The binder covers a mostly helical surface of a bacterial GIY-YIG domain-containing protein. This surface is rich in lysine and arginine, and includes a short loop and a few exposed hydrophobic side chains. The binder is a helical minibinder of 78 residues.

Target sequence: MSDWFCYLLRCADDTLYCGITNDLEKRLVAHNAGEGAKYTRGRTPVMLLYRENCVDKSAALKREIQIKRLPRAQKWLLCGISPQAVG

Starting binder sequence: SEEEEMLEIEVILLLMIRAEVAKELGGVSENDFKAMDELQDLADDRMEKVTEEELQAFVEMYRKNPAYYKAIKKKLLQ

Predicted starting complex, target first:
């Protein structure tokens, strides 16, 4: 089983950030310490809403491309959250 | 399927763009989360600026030589 994940974070401004990593716990700590992505540094705290284990790094990259292209409503549905409830 | 082929092609293009950006930055360690994030941001920005015409030209190049680009993918994923 691969250590690669594709994931979605809920940022403090209710936007979603999609990324991949081979160490999800370390990556989440980095995001919340302001040492993660440029996008999330001004939008902490962030909360992990969705994660998906991928068979390898290539699969994670493909999944990231797919997810980033989803409309916002579809990204929320992937997380199991109704777009209306986020509001 | 055609959708699966397009994802493969797009991953190869993204990896090649990331390699180019990494070279411009003087190399990037995968253990340096800030440097890796800067690389990803710059590469994503370039990927978004790829025009539909440029993407289709790359698709045609891939389809003429899939094995060549798959070898590049393998090398860049190391």
């Amino acid at each position: 089983m691969s250590d690669w994940f594709c994931y979605l974070l809920r940022c403090a401004d209710d936007t979603l950030y999609c990324g991949i990593t081979n160490d999800l716990e370390k990556r989440l700590v980095a995001h919340n310490a302001g040492e993660g992505a440029k996008y999330t540094r001004g939008r902490t705290p962030v909360m992990l809403l969705y994660r998906e284990n991928c068979v390898d790094k290539s699969a994670a990259l493909k999944r990231e491309i797919q997810i980033k292209r989803l409309p916002r409503a579809q990204k929320w549905l992937l997380c199991g959250i109704s777009p209306q409830a986020v509001g | 399927s055609e959708e699966e082929e397009m994802l493969e092609i797009e991953v190869i293009l993204l990896l090649m763009i990331r390699a180019e950006v990494a070279k411009e930055l003087g190399g990037v360690s995968e253990n340096d989360f800030k440097a890796m994030d800067e690389l990803q941001d710059l590469a994503d920005d370039r990927m978004e600026k790829v025009t539909e015409e440029e993407l289709q030209a790359f698709v045609e190049m891939y389809r003429k030589n899939p094995a060549y680009y798959k070898a590049i993918k393998k090398k860049l994923l190391q």

All structures here are computed, and each effect comes from comparing predicted interfaces rather than from measurement. Every trial is built on and compared with the baseline, the best design so far.

## Trial 1: E8D

What follows from E8D, which shortens an acidic side chain in the binder's first helix?

Prediction: Affinity is about the same, and the baseline stays. Like Glu8, Asp8 lies against the target's Lys62 and forms a salt bridge with it, so the shorter acid apparently still reaches. Elsewhere, binder Glu4 gains a salt bridge to that lysine, while binder Asp37 stops touching the target's Gly36.

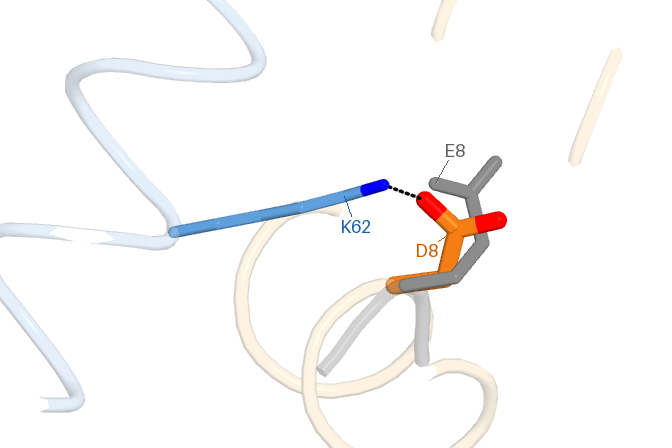
E8D beside target Lys62, with the old side chain in gray, the new one in orange and target residues in blue. Dashes in these pictures mark polar contacts in a single prediction; some don't hold up in repeat predictions, and the text doesn't count them.

## Trial 2: E8D and V11R

What if E8D is joined by V11R, one turn along the same helix?

Prediction: Affinity is much lower, and the pair is dropped. In the baseline, Val11 rests on the target's Leu61 and Lys62; the variant cannot be placed reliably on the target. Since E8D alone is tolerated, V11R is the likely cause. Arginine would bring bulk and positive charge into a hydrophobic contact beside a lysine.

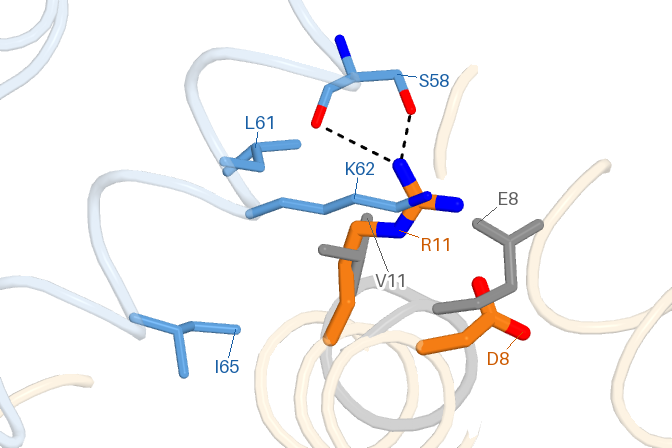
V11R and E8D with target Ser58, Leu61, Lys62 and Ile65.

## Trial 3: K73E and L77K

How does the design respond to K73E and L77K, both in its fourth helix?

Prediction: Affinity falls far below the baseline, which is retained. Binder Lys73 normally hydrogen bonds to the target's Ser58, close to the like-charged Lys62, and binder Leu77 lies against the target's Lys57. The variant has no dependable bound structure. A lysine at 77 might repel Lys57, and a glutamate at 73 might disrupt the hydrogen bond, but the two effects cannot be separated.

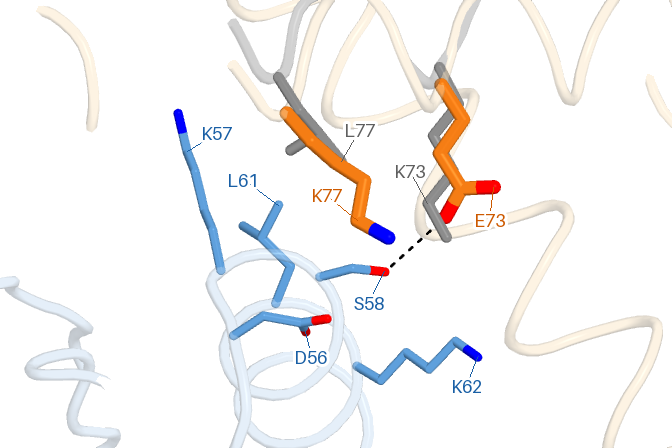
L77K and K73E with target Asp56, Lys57, Ser58, Leu61 and Lys62.

## Trial 4: E8Q and E10D

What do E8Q and E10D do together in the first helix?

Prediction: They give much lower affinity and are set aside. Baseline Glu8 pairs with the target's Lys62, while Glu10 pairs with its Arg69 and touches its Ile65. Glutamine removes one charge and aspartate pulls the other closer to the backbone, so both salt bridges could suffer. With the variant's position uncertain, neither substitution can be singled out.

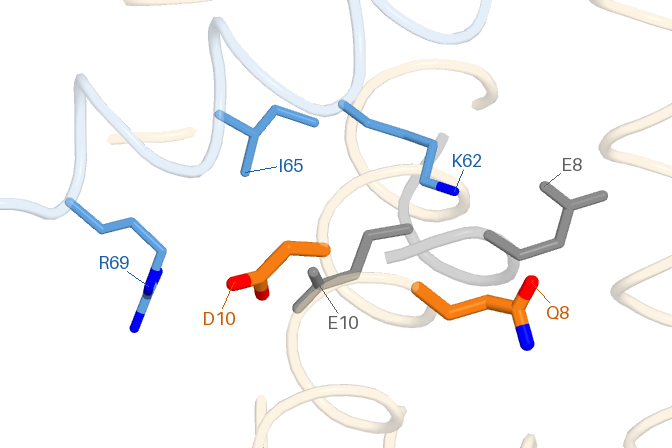
E10D and E8Q with target Lys62, Ile65 and Arg69.

## Trial 5: E10M and Y68N

Where does affinity go with E10M in the first helix and Y68N in the fourth?

Prediction: It holds roughly level, so neither substitution is adopted. Met10 keeps the contact with the target's Ile65 but gives up the salt bridge to Arg69. Binder position 68 has no consistent target contact as either tyrosine or asparagine. The salt bridge therefore seems dispensable here, perhaps because methionine's long nonpolar chain suits the isoleucine.

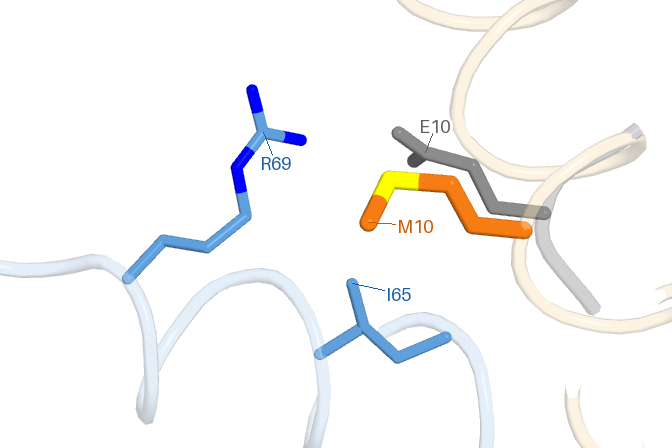
E10M with target Ile65 and Arg69.

## Trial 6: D41A

What is the effect of D41A, which trims an acid in the second helix to a methyl group?

Prediction: Affinity is essentially unchanged, as is the baseline. Asp41 only grazes the target's Lys38, and Ala41 makes no lasting contact, while binder Asp37 gains a hydrogen bond to the backbone of the target's Ala37. So marginal a contact probably leaves little to lose.

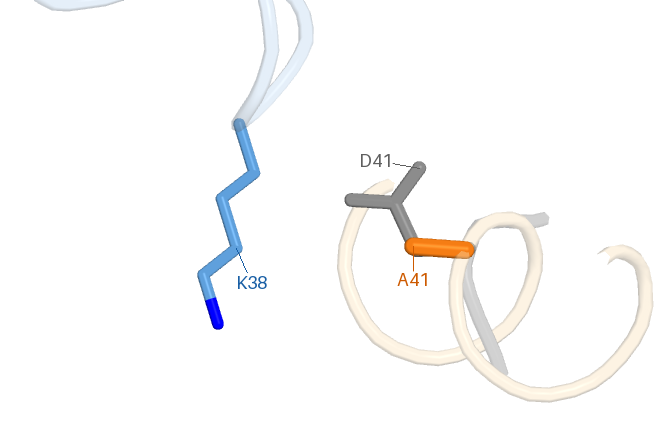
D41A beside target Lys38.

## Trial 7: F33R and K73A

How does the binder fare with F33R in the second helix and K73A in the fourth?

Prediction: Its affinity is far lower, and the baseline stands. Phe33 lies against the target's Lys26 in the baseline, and Lys73 hydrogen bonds to its Ser58. No reliable arrangement emerges for the variant. Arginine would face a positively charged patch, and alanine cannot make the side-chain hydrogen bond; either or both could matter.

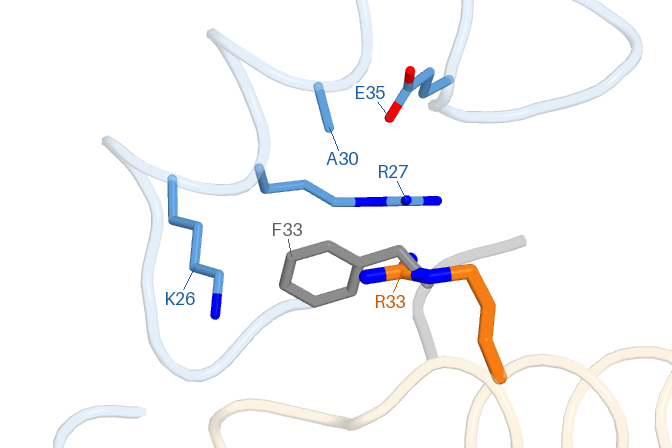
F33R, with the variant laid onto the baseline's pose, near target Lys26, Arg27, Ala30 and Glu35.

## Trial 8: E8Y

What happens when E8Y puts an aromatic ring on the first helix?

Prediction: Much lower affinity results, and the substitution is discarded. Glu8 both touches and pairs with the target's Lys62, whereas the tyrosine variant has no well-defined position on the target. Because aspartate is tolerated, the loss may reflect the missing charge, the bulk of the ring, or both.

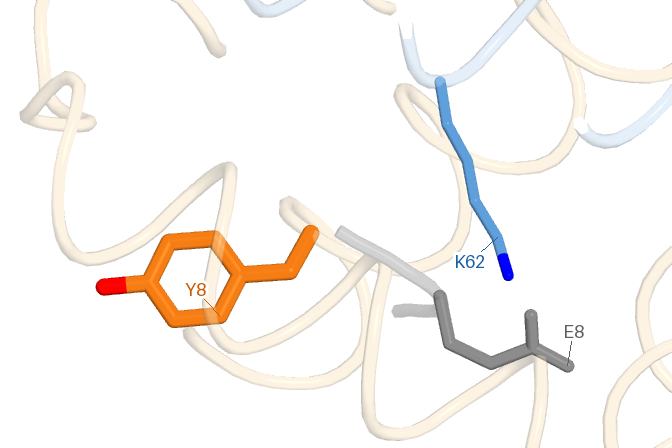
E8Y, with the variant laid onto the baseline's pose, beside target Lys62.

## Trial 9: V11D and D44E

What comes of combining V11D in the first helix with D44E in the second?

Prediction: Affinity is far lower, so the baseline carries on. Val11 covers the target's Leu61 and Lys62, and Asp44 forms a salt bridge with its Lys68; the variant's contacts are too uncertain to read. D44E preserves the charge, whereas V11D would press an acid against leucine, an environment poor at replacing the water around a charge. That makes V11D the stronger suspect, though it is not isolated.

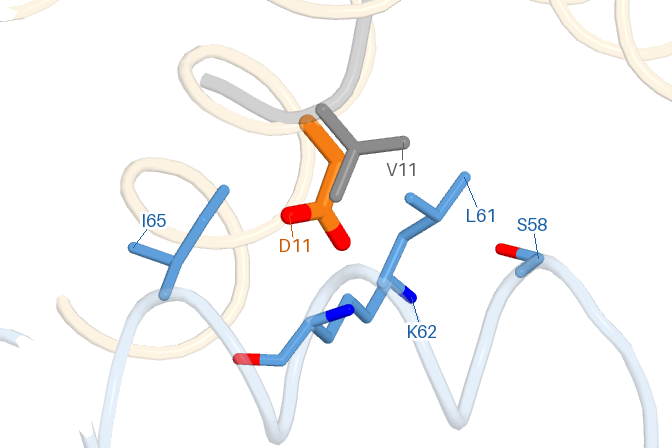
V11D, with the variant laid onto the baseline's pose, near target Ser58, Leu61, Lys62 and Ile65.

## Trial 10: L7R

How does L7R, near the start of the first helix, affect the design?

Prediction: The binder has much lower affinity, and Leu7 is kept. This leucine nestles against the target's Lys62 and Gln66, and with arginine the complex is no longer modelled with confidence. Lysine and glutamine have hydrocarbon stems that leucine can cover. Arginine probably fits them less well and adds repulsion from Lys62.

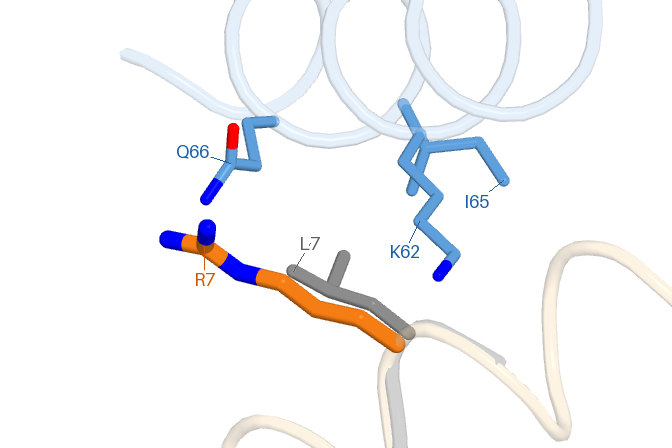
L7R, with the variant laid onto the baseline's pose, near target Lys62, Ile65 and Gln66.

## Trial 11: F33D

What does F33D, exchanging a ring for an acid in the second helix, do on its own?

Prediction: Affinity is neither clearly higher nor lower, and the baseline is unaltered. Phe33 leans on the target's Lys26, while Asp33 forms a salt bridge with it. A lysine offers both a nonpolar stem and a charged tip, and here the two ways of engaging it seem worth about the same.

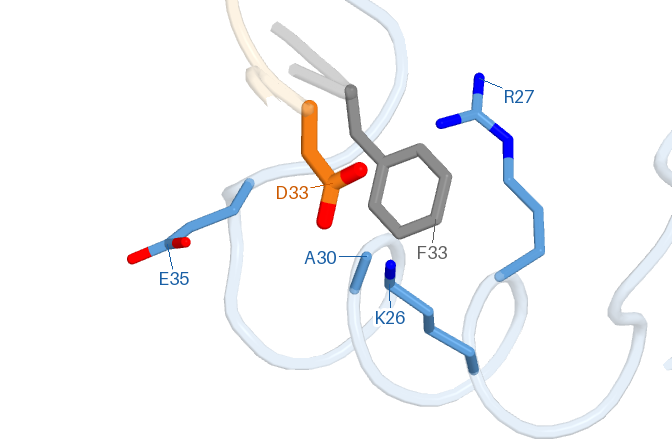
F33D with target Lys26, Arg27, Ala30 and Glu35.

## Trial 12: V11R and D37E

What if V11R is paired with D37E in the second helix?

Prediction: Affinity is again much lower, and neither is carried forward. In the baseline, Val11 meets the target's Leu61 and Lys62, while Asp37 pairs with its Arg27 and touches its Gly36. The variant finds no convincing placement. V11R also appears in the large loss of trial 2, so it may suffice to explain this one, leaving the effect of D37E unknown.

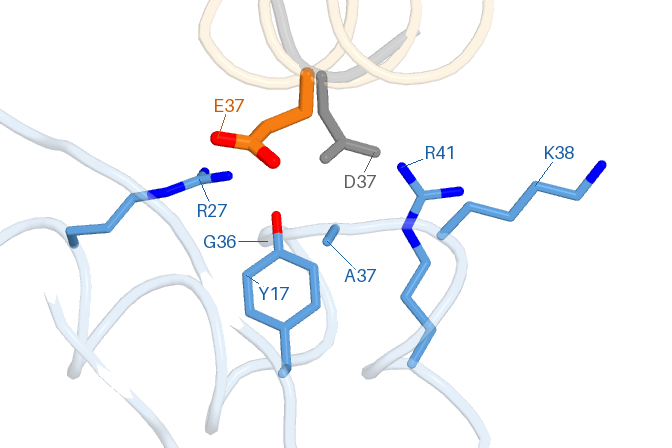
D37E, with the variant laid onto the baseline's pose, near target Arg27, Gly36, Ala37, Lys38 and Arg41.

## Trial 13: F33D and D37S

How do F33D and D37S, a turn apart in the second helix, act together?

Prediction: Affinity is higher, and this variant becomes the baseline. Asp33 again trades the ring's contact with the target's Lys26 for a salt bridge. Ser37 gives up aspartate's salt bridge to the target's Arg27 and hydrogen bonds to the backbone of Gly36, which Asp37 merely touched. Since F33D alone changes little, the gain appears to come from D37S, at least alongside Asp33. A small hydroxyl side chain may fit closely against this loop.

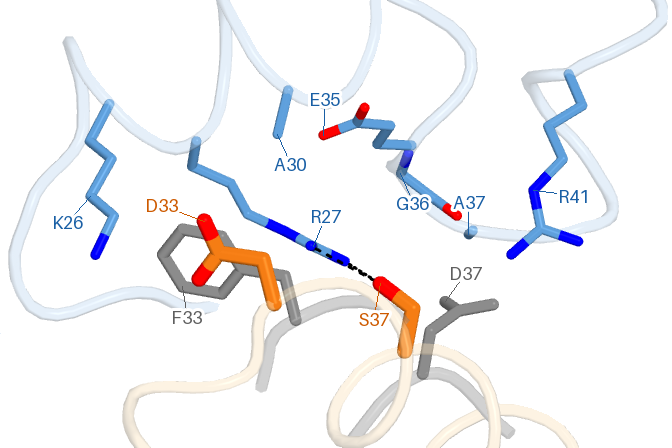
D37S and F33D with target Lys26, Arg27, Glu35, Gly36 and Ala37.

## Trial 14: L77M

What does L77M, near the end of the fourth helix, do to this baseline?

Prediction: It makes affinity lower, so Leu77 remains. Leucine contacts the target's Lys57, and methionine contacts both Lys57 and Ser58. The wider contact does not explain the loss, although methionine's more flexible chain may cost more to hold in place.

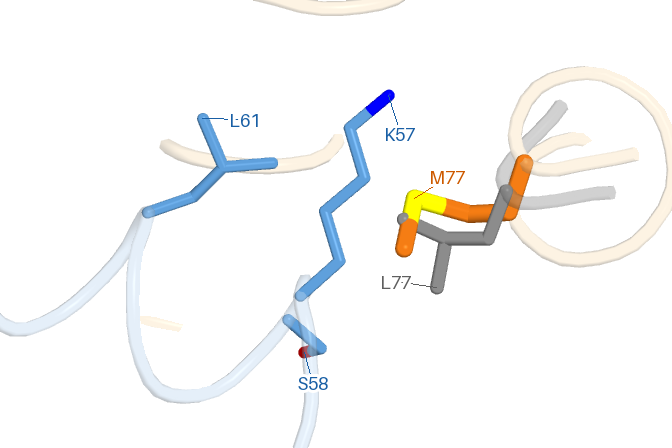
L77M with target Lys57, Ser58 and Leu61.

## Trial 15: D33L

What happens when D33L places a hydrophobic side chain in the second helix?

Prediction: Affinity is much lower, and Asp33 stays. Leucine cannot make aspartate's salt bridge to the target's Lys26, and the variant's bound position is unresolved. Yet phenylalanine serves as well as aspartate while Asp37 is present. Perhaps the charge at 33 matters more once that neighbouring acid is gone, or leucine covers the lysine less well than a ring does.

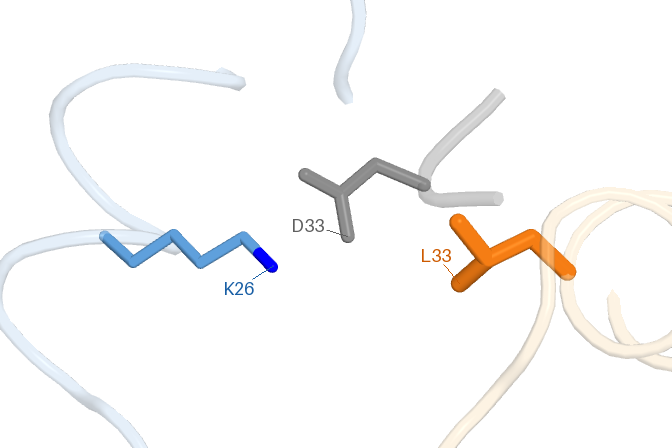
D33L, with the variant laid onto the baseline's pose, beside target Lys26.

## Trial 16: M47F

What is the result of M47F, further along the second helix?

Prediction: Affinity comes out higher, and Phe47 joins Asp33 and Ser37 in the baseline. Met47 has no consistent contact with the target, whereas Phe47 settles against its Ile65. The broad, rigid ring probably buries more of this exposed hydrophobic side chain.

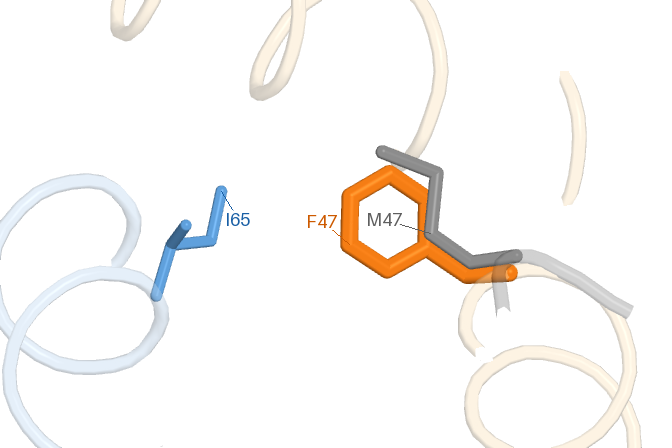
M47F beside target Ile65.

## Trial 17: S37H and K73N

How do S37H in the second helix and K73N in the fourth compare with the baseline?

Prediction: Affinity is about equal, and the pair is not taken up. His37 replaces serine's bond to the target's Gly36 backbone by lying against and hydrogen bonding to its Arg27. Asn73 loses the hydrogen bond to the target's Ser58, but also removes a positive charge near Lys62. Binder Leu77 now touches Ser58, and binder Glu8 loses its contact and salt bridge with Lys62. Gains and losses may cancel, so neither substitution can be called neutral alone.

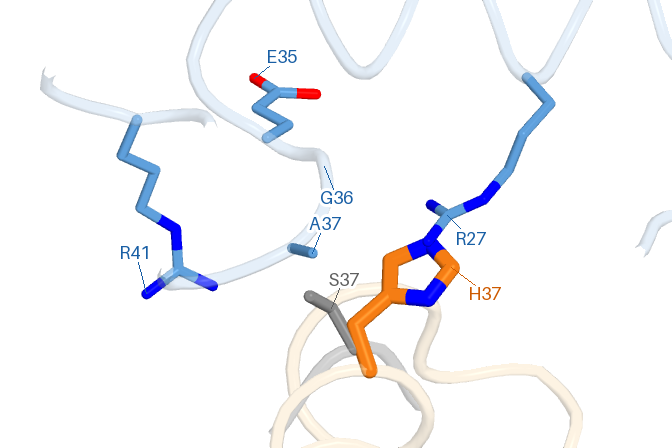
S37H with target Arg27, Glu35, Gly36, Ala37 and Arg41.

## What this target wants

The best design overall comes from trial 16 and carries F33D, D37S and M47F. Its interface is confidently modelled, and its predicted affinity is much higher than that of the starting binder.

Final binder sequence: SEEEEMLEIEVILLLMIRAEVAKELGGVSENDDKAMSELQDLADDRFEKVTEEELQAFVEMYRKNPAYYKAIKKKLLQ

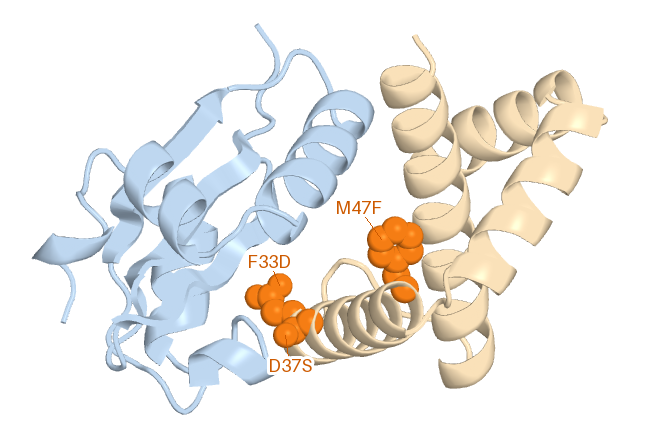
The whole final complex, with the target in pale blue, the binder in pale orange and the side chains that differ from the start as orange spheres.

The predictions favor hydrophobic side chains along the target helix running from Lys57 to Arg69. Binder Leu7 covers Lys62, Ile65 and Gln66, Val11 covers Leu61 and Lys62, and Phe47 adds a ring against Ile65. Binder Leu15, which is never varied, also meets Leu61, and at position 77 leucine is preferred to methionine against Lys57.

Around this core, binder Glu8, Glu10 and Asp44 pair with the target's Lys62, Arg69 and Lys68, and binder Lys73 hydrogen bonds to Ser58. Some of these can give way: position 8 accepts aspartate, and variants with Met10 or Asn73 hold their predicted affinity. At the target's loop, the predictions favor binder Ser37, bonded to the Gly36 backbone, together with Asp33, although the final model no longer shows a steady salt bridge from Asp33 to Lys26. Binder Asp41 now touches the target's Ala37 and hydrogen bonds to the Lys38 backbone.

The predictions argue against arginine at binder position 7, a charge at 11, tyrosine at 8, and leucine at 33 alongside Ser37. Every variant that introduces an arginine or lysine has much lower predicted affinity, though most carry a second substitution. On this positively charged surface, they favor covering the exposed hydrophobic groups and placing acids or small polar side chains around them.